The binder, a nanobody, covered a patch of the sulfurtransferase TusA formed by helices and their adjoining loops, where greasy side chains lie beside charged ones. All structures, gains, losses and neutral effects described here were estimated by computation, not measured.

Target sequence: MSMQVAKTLDLKGLSCPLPIVKTAQAIKELASGQLIEALATDPGSVADFNAWCRSTGNELVEQTEQDGVFRFVIRKK

Starting nanobody, the initial running best: DVQLQESGGGLVQAGGSLRLSCAASGSTFREFPRGWWRQAPGKEREFVARIGPGGGTYLADSVKGRFTISIDSAENTLALQMNRLKPEDTAVYYCFAFDGNLYWGQGTQVTVSS

Structure prediction before any mutation:
Amino acid sequence: MSMQVAKTLDLKGLSCPLPIVKTAQAIKELASGQLIEALATDPGSVADFNAWCRSTGNELVEQTEQDGVFRFVIRKK
Amino acid sequence: DVQLQESGGGLVQAGGSLRLSCAASGSTFREFPRGWWRQAPGKEREFVARIGPGGGTYLADSVKGRFTISIDSAENTLALQMNRLKPEDTAVYYCFAFDGNLYWGQGTQVTVSS
Repeated sequence: MSMQVAKTLDLKGLSCPLPIVKTAQAIKELASGQLIEALATDPGSVADFNAWCRSTGNELVEQTEQDGVFRFVIRKK
Repeated sequence: DVQLQESGGGLVQAGGSLRLSCAASGSTFREFPRGWWRQAPGKEREFVARIGPGGGTYLADSVKGRFTISIDSAENTLALQMNRLKPEDTAVYYCFAFDGNLYWGQGTQVTVSS
């Protein structure tokens, strides 16, 4: 609500490593500073997105959980 | 490039145990996910287990309490200990690793007879 995302990925139902793989592929389409939103249901995604952002320098600006859906908002560095 | 090689598959009776190994070359263990998927005859590939940064493990509900995933980082080897095997665990088991690119092994057959 407080942020404008350039792209939203529906990754619900996908198991590790697919949510992070598809997000890494899609973020290549974005310009530096743009936001991508990923929606996933695999609880392993929490660790995956945190580690991926730390390693790549992309910023995890929001992480929420509701009704079994994990929402990640990532800023491309 | 990362090359992944699985070993340890075979035929085992129900209730038995197997330990799968996945040796990686061309990579160092990193903070990215690595683990195992499997594919039974006539079914889609399904998630089995993964281990993440800091050693946190995640296992599919169908294998929780029976399978254990571990890493020997000195050997750059991922292991899957499979206990109390059931015929439904019969599948080709694939090792994977993601370091910005996704890598899969060639698979190792596990067959559990009743």

Residues are numbered sequentially along each chain, not by an antibody scheme.

## Round 1: CDR2 and CDR3

P53D+Y58N+F96A appeared detrimental to predicted binding. In the binder's CDR2, Pro53 had rested on target Ala51 and Tyr58 on target Pro43 and Gly44, while Phe96 in CDR3 covered target Cys16 and Pro17. The variant could not be placed reliably. Every mutation gave up nonpolar surface, so none could be singled out.

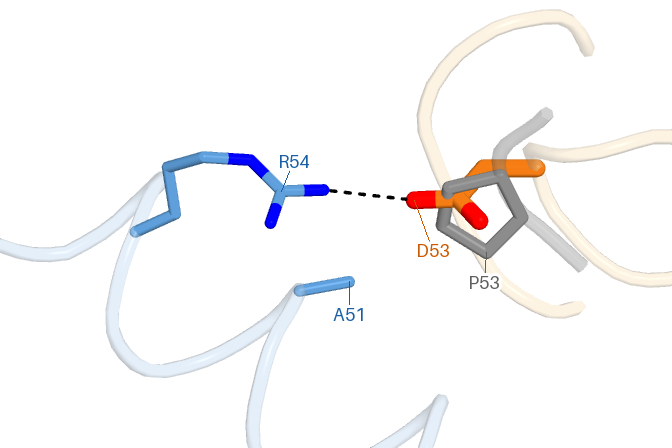
P53D near target Ala51 and Arg54, with the old side chain gray, the new one orange and target residues blue. Dashes in these pictures mark polar contacts in a single prediction; some don't hold up in repeat predictions, and the text doesn't count them.

## Round 2: Positions 30 and 96

The R30K+F96Y variant's affinity was estimated to be lower than that of the running best, and its pose was uncertain. Binder Arg30, in CDR1, had made no lasting contact. Suspicion therefore fell on Tyr96, whose hydroxyl may have suited the nonpolar target Cys16 and Pro17 poorly.

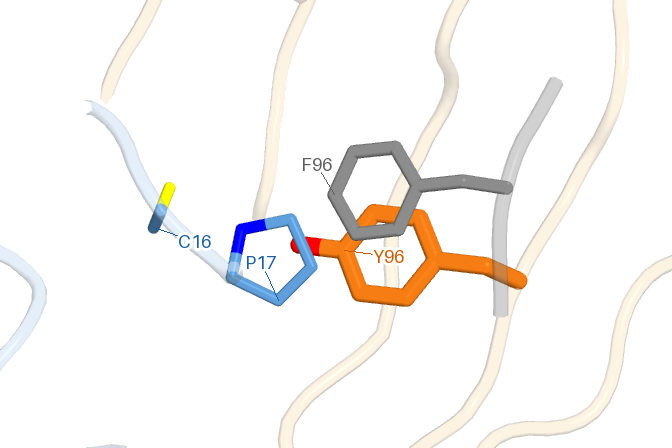
F96Y beside target Cys16 and Pro17.

## Round 3: Position 96 alone

In this model, F96M left the binder worse at binding, with no dependable pose. Methionine is hydrophobic but flexible, so target Cys16 and Pro17 seemed to prefer a flat, rigid ring over greasiness alone.

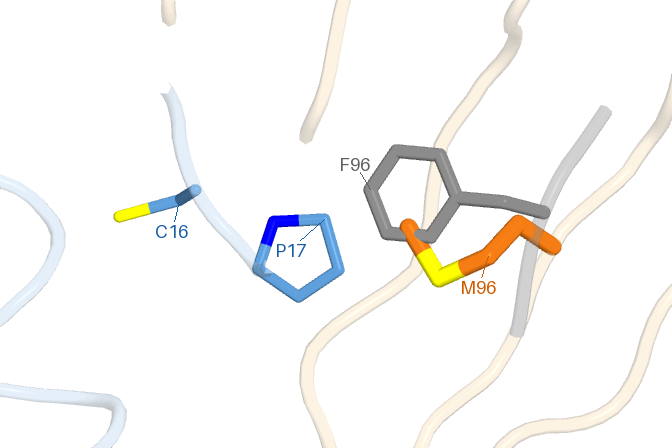
F96M beside target Cys16 and Pro17.

## Round 4: Aliphatic replacements

E31M+Y58L+F96V was predicted to harm binding, and the variant's placement was unclear. It removed binder Glu31's salt bridge to target Arg54, along with the rings at binder positions 58 and 96. Losing Phe96 might have sufficed, but the effects were inseparable.

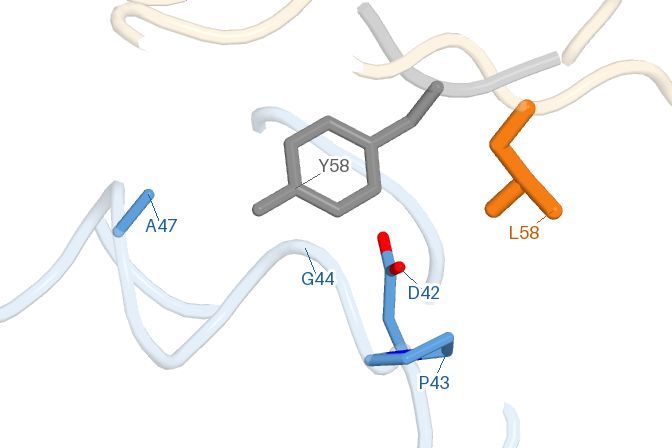
Y58L near target Asp42, Pro43, Gly44 and Ala47.

## Round 5: The prolines

The estimated affinity of P33I+P53S was close to that of the running best, which stayed unchanged. In CDR1, Ile33 lay against target Asp48 as Pro33 had. Binder Ser53 lost proline's contact with target Ala51, suggesting that this contact contributed little.

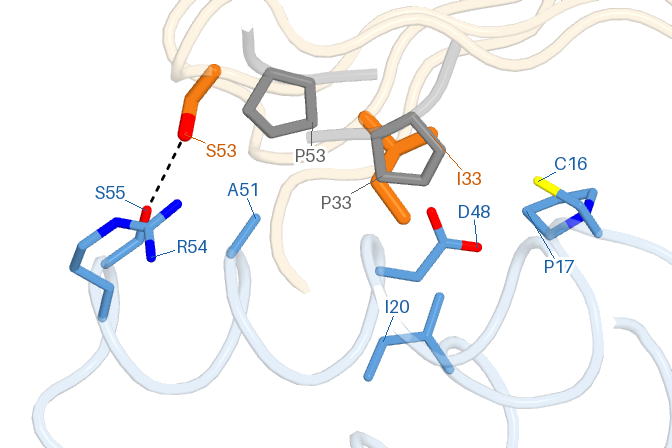
P33I+P53S near target Ile20, Asp48 and Ala51.

## Round 6: Position 33 alone

P33I left the binder no better or worse in the model and was not kept. The pose was uncertain this time, so the apparent tolerance for isoleucine beside target Asp48 carried some doubt.

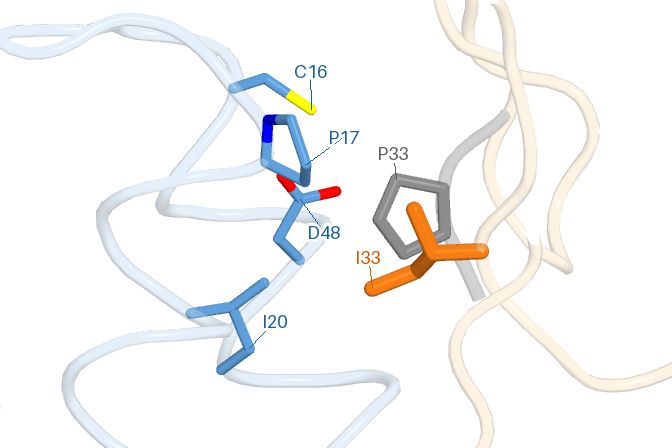
P33I near target Cys16, Ile20 and Asp48.

## Round 7: Position 31 with the prolines

E31I+P33I+P53S appeared inconsequential for predicted binding and was set aside. Binder Ile33 and Ser53 behaved as in round 5, while Ile31 gave up the salt bridge to target Arg54. That bridge seemed dispensable, though a new hydrogen bond from binder Arg50 to the backbone of target Gly44 may have compensated.

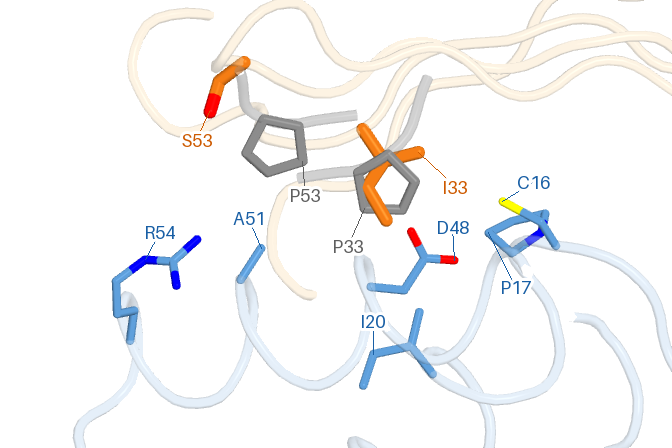
P33I+P53S near target Asp48, Ala51 and Arg54.

## Round 8: CDR2 glycines

The G52L+G54T variant's affinity was estimated to be far higher, and it became the running best. Neither glycine had held a contact. Binder Leu52 now reached target Ala47, whose small methyl group leaves room for a larger hydrophobic partner, while Thr54 stayed out of contact. Binder Arg50 gained a hydrogen bond to the target's Gly44 backbone, and Tyr58 one to target Asp42. Both added packing and a stiffer loop were plausible causes, and neither mutation was tested alone.

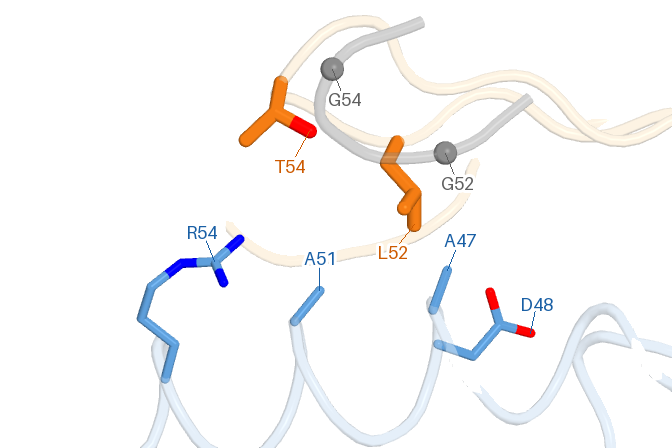
G52L+G54T near target Ala47, Asp48, Ala51 and Arg54.

## Round 9: Positions 32 and 50

In this model, F32W+R50S left the binder far worse at binding, without a reliable pose. Binder Phe32, in CDR1, had by then settled against target Ile20 and Trp52, where tryptophan may have been too bulky. Binder Arg50 had touched target Cys16, bonded to the Gly44 backbone and formed a salt bridge with Asp48. Short, uncharged serine could hardly replace all that.

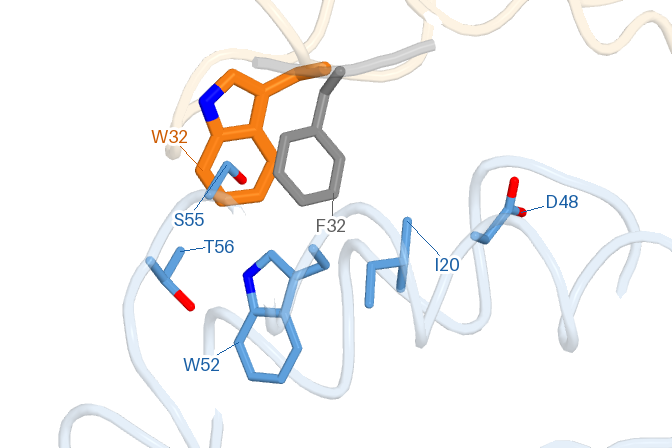
F32W near target Ile20, Trp52 and Ser55.

## Round 10: Positions 32 and 98

F32W+F98L appeared strongly detrimental to predicted binding and gave no convincing placement. Binder Phe98, in CDR3, had covered the hydrophobic target residues Ile20 and Val21. Leucine may have covered them less fully, but Trp32 was again an alternative culprit.

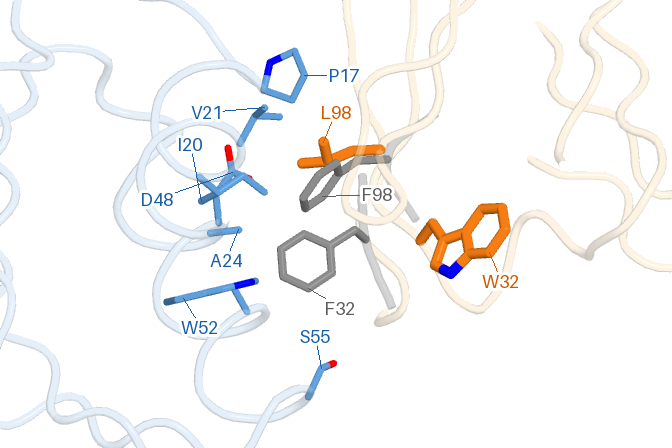
F32W+F98L laid onto the earlier design's pose, near target Ile20, Val21 and Trp52.

## Round 11: Within CDR3

Estimated affinity for F98Y+L102I was far below that of the running best, and the pose was unresolved. Binder Phe98 and Leu102 had shared target Val21. An added hydroxyl or a shifted branch point could each have disturbed this nonpolar fit.

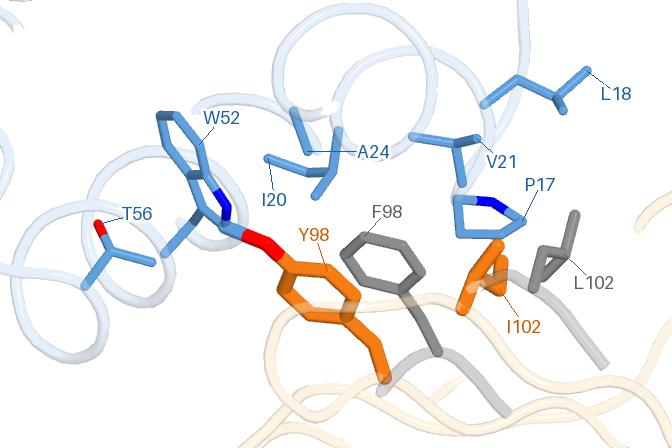
F98Y+L102I near target Pro17, Ile20 and Val21.

## Round 12: Positions 32 and 52

F32L+L52Q made the binder much worse at binding in the model. Binder Leu32 lost the contacts with target Ile20 and Trp52. Binder Gln52 traded packing against target Ala47 for a hydrogen bond to Asp48, and Tyr58 lost its bond to target Asp42. The new bond, and binder Phe96 regaining target Cys16, apparently could not repay those losses.

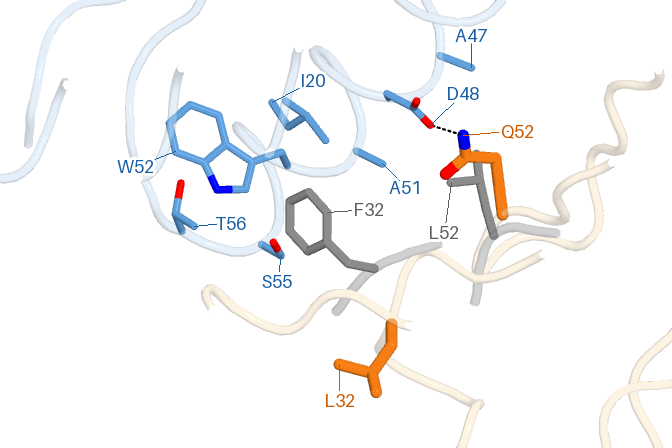
F32L+L52Q near target Ile20, Ala47, Asp48 and Trp52.

## Round 13: Positions 52 and 98

L52M+F98L was predicted to be very damaging, and the variant had no trustworthy pose. Both mutations stayed hydrophobic but changed the shapes offered to target Ala47 and to Ile20 and Val21. F98L recurred from round 10, making it a suspect without isolating it.

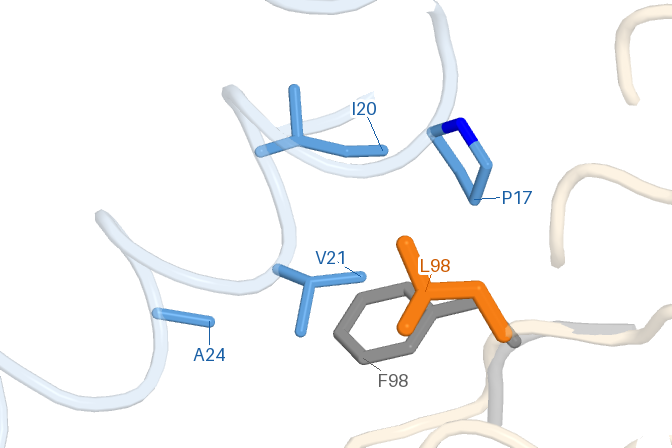
F98L laid onto the earlier design's pose, near target Ile20 and Val21.

## Round 14: Position 29

The F29S variant's estimated affinity was higher, and it became the running best. Neither side chain at this CDR1 position engaged the target consistently, so the contacts did not explain the gain.

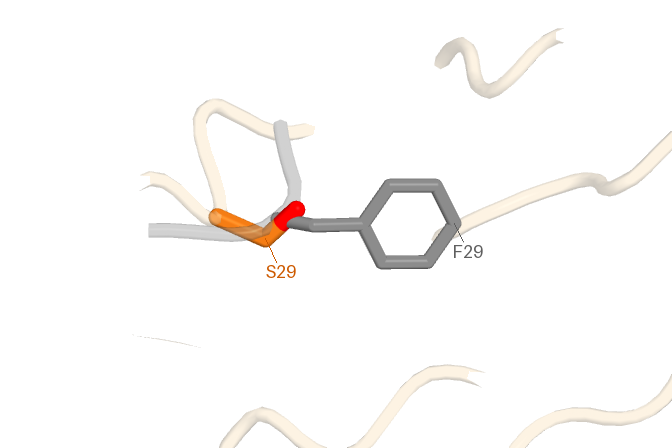
F29S, with no target residue close enough to be drawn.

## Round 15: CDR1 and CDR2

In this model, F32L+R34W+P53S left the binder better at binding, and all three mutations were carried forward. Binder Phe32 had lost its hold on the target in the previous running best, whereas Leu32 nestled against target Ala51, Trp52 and Ser55. Binder positions 34 and 53 made no lasting contact before or after, and Tyr58 lost a hydrogen bond to the target's Gly44 backbone. Leu32 offered the most visible explanation, but it was not isolated, and round 12 suggested that its fit depended on its neighbors.

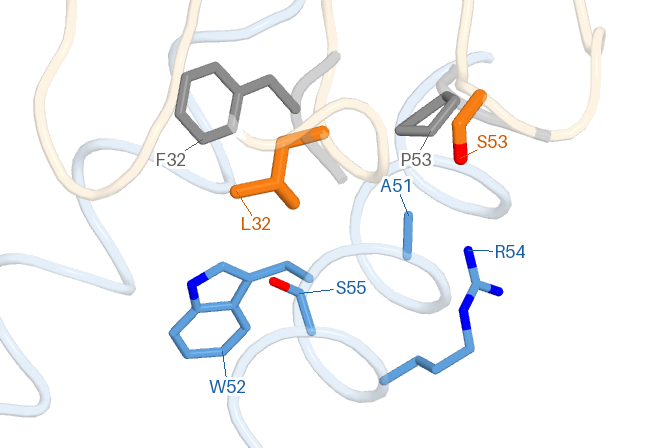
F32L+P53S near target Ala51, Trp52, Arg54 and Ser55.

## Round 16: Positions 50, 58 and 98

R50N+Y58L+F98Y appeared severely detrimental to predicted binding, leaving the pose in doubt. Binder Asn50 lacked the charge to pair with target Asp48, Leu58 lacked the hydroxyl that had bonded to target Asp42, and Tyr98 brought polarity toward target Ile20 and Val21. Any of these could have mattered.

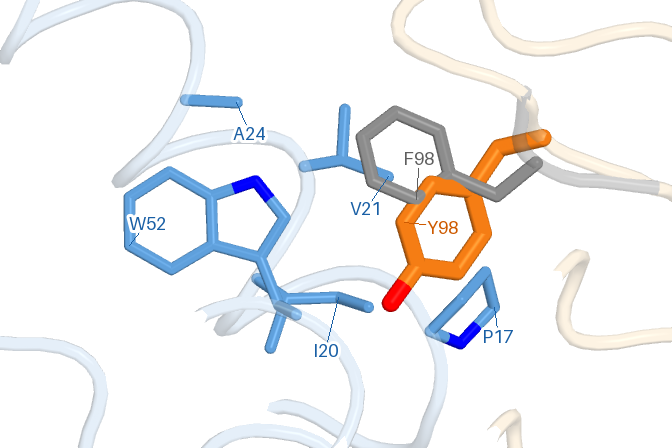
F98Y laid onto the earlier design's pose, near target Ile20 and Val21.

## Round 17: Position 50 alone

The R50V variant's affinity was estimated to be far lower than that of the running best, with no credible pose. Valine could supply neither the salt bridge to target Asp48 nor the bond to the Gly44 backbone. Arginine's reach and charge thus seemed central, consistent with rounds 9 and 16.

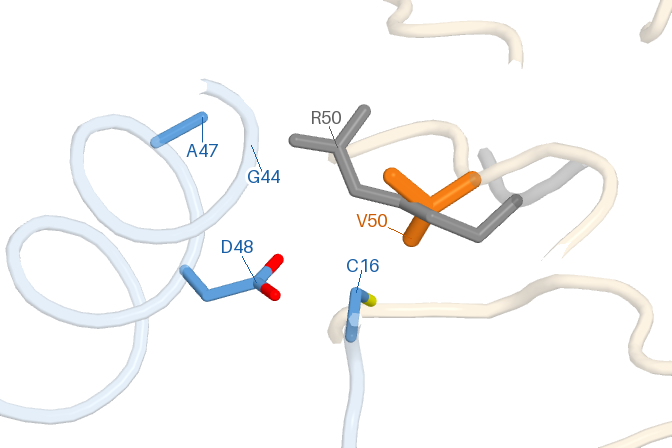
R50V near target Cys16, Gly44 and Asp48.

## Round 18: CDR1 and CDR3

In the model, L32R+P33T+L102I left the binder far worse at binding, and its position was uncertain. Binder Arg32 brought charge where leucine had met target Ala51 and Trp52. Thr33 added polarity where proline had touched target Cys16, Ile20 and Asp48, and Ile102 altered the shape facing target Val21. The blame could not be divided.

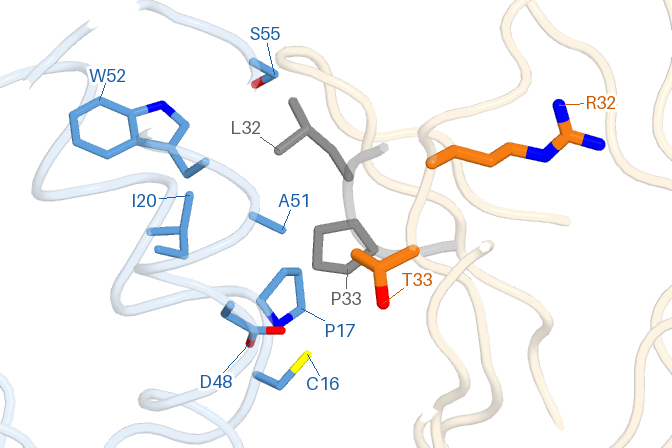
L32R+P33T near target Ile20, Asp48, Ala51 and Trp52.

## What the predictions favored

The best design came from round 15 and carried F29S+F32L+R34W+G52L+P53S+G54T. Its predicted binding was far better than the start's, and its interface was modelled with confidence.

Final sequence: DVQLQESGGGLVQAGGSLRLSCAASGSTSRELPWGWWRQAPGKEREFVARILSTGGTYLADSVKGRFTISIDSAENTLALQMNRLKPEDTAVYYCFAFDGNLYWGQGTQVTVSS

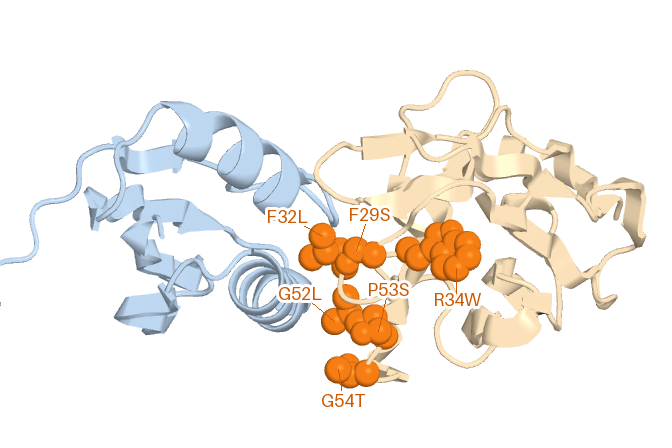
The final complex, with the target pale blue, the binder pale orange and side chains that differ from the start as orange spheres.

The predictions favored nonpolar cover for the target's stretch from Cys16 to Val21: binder Phe96 on Pro17, Phe98 on Ile20 and Val21, Leu102 on Val21, and Pro33 on Cys16 and Ile20. The binder's framework residues Trp37 and Phe47 covered target Ser15 and Cys16, with Trp37 bonding to the Cys16 backbone, although neither was varied.

Along the target's helix from Ala47 to Ser55, the favored design placed leucines at binder positions 52 and 32. Its main polar anchors were a long, positive Arg50 reaching target Asp48 and Gly44, and Tyr58, whose ring and hydroxyl suited target Asp42 through Gly44.

Single mutations argued most clearly against replacing binder Arg50 or Phe96. Combined mutations also cautioned against altering Phe98, Tyr58 or Leu102, putting tryptophan or charge at position 32, or trading Leu52's packing for a polar contact.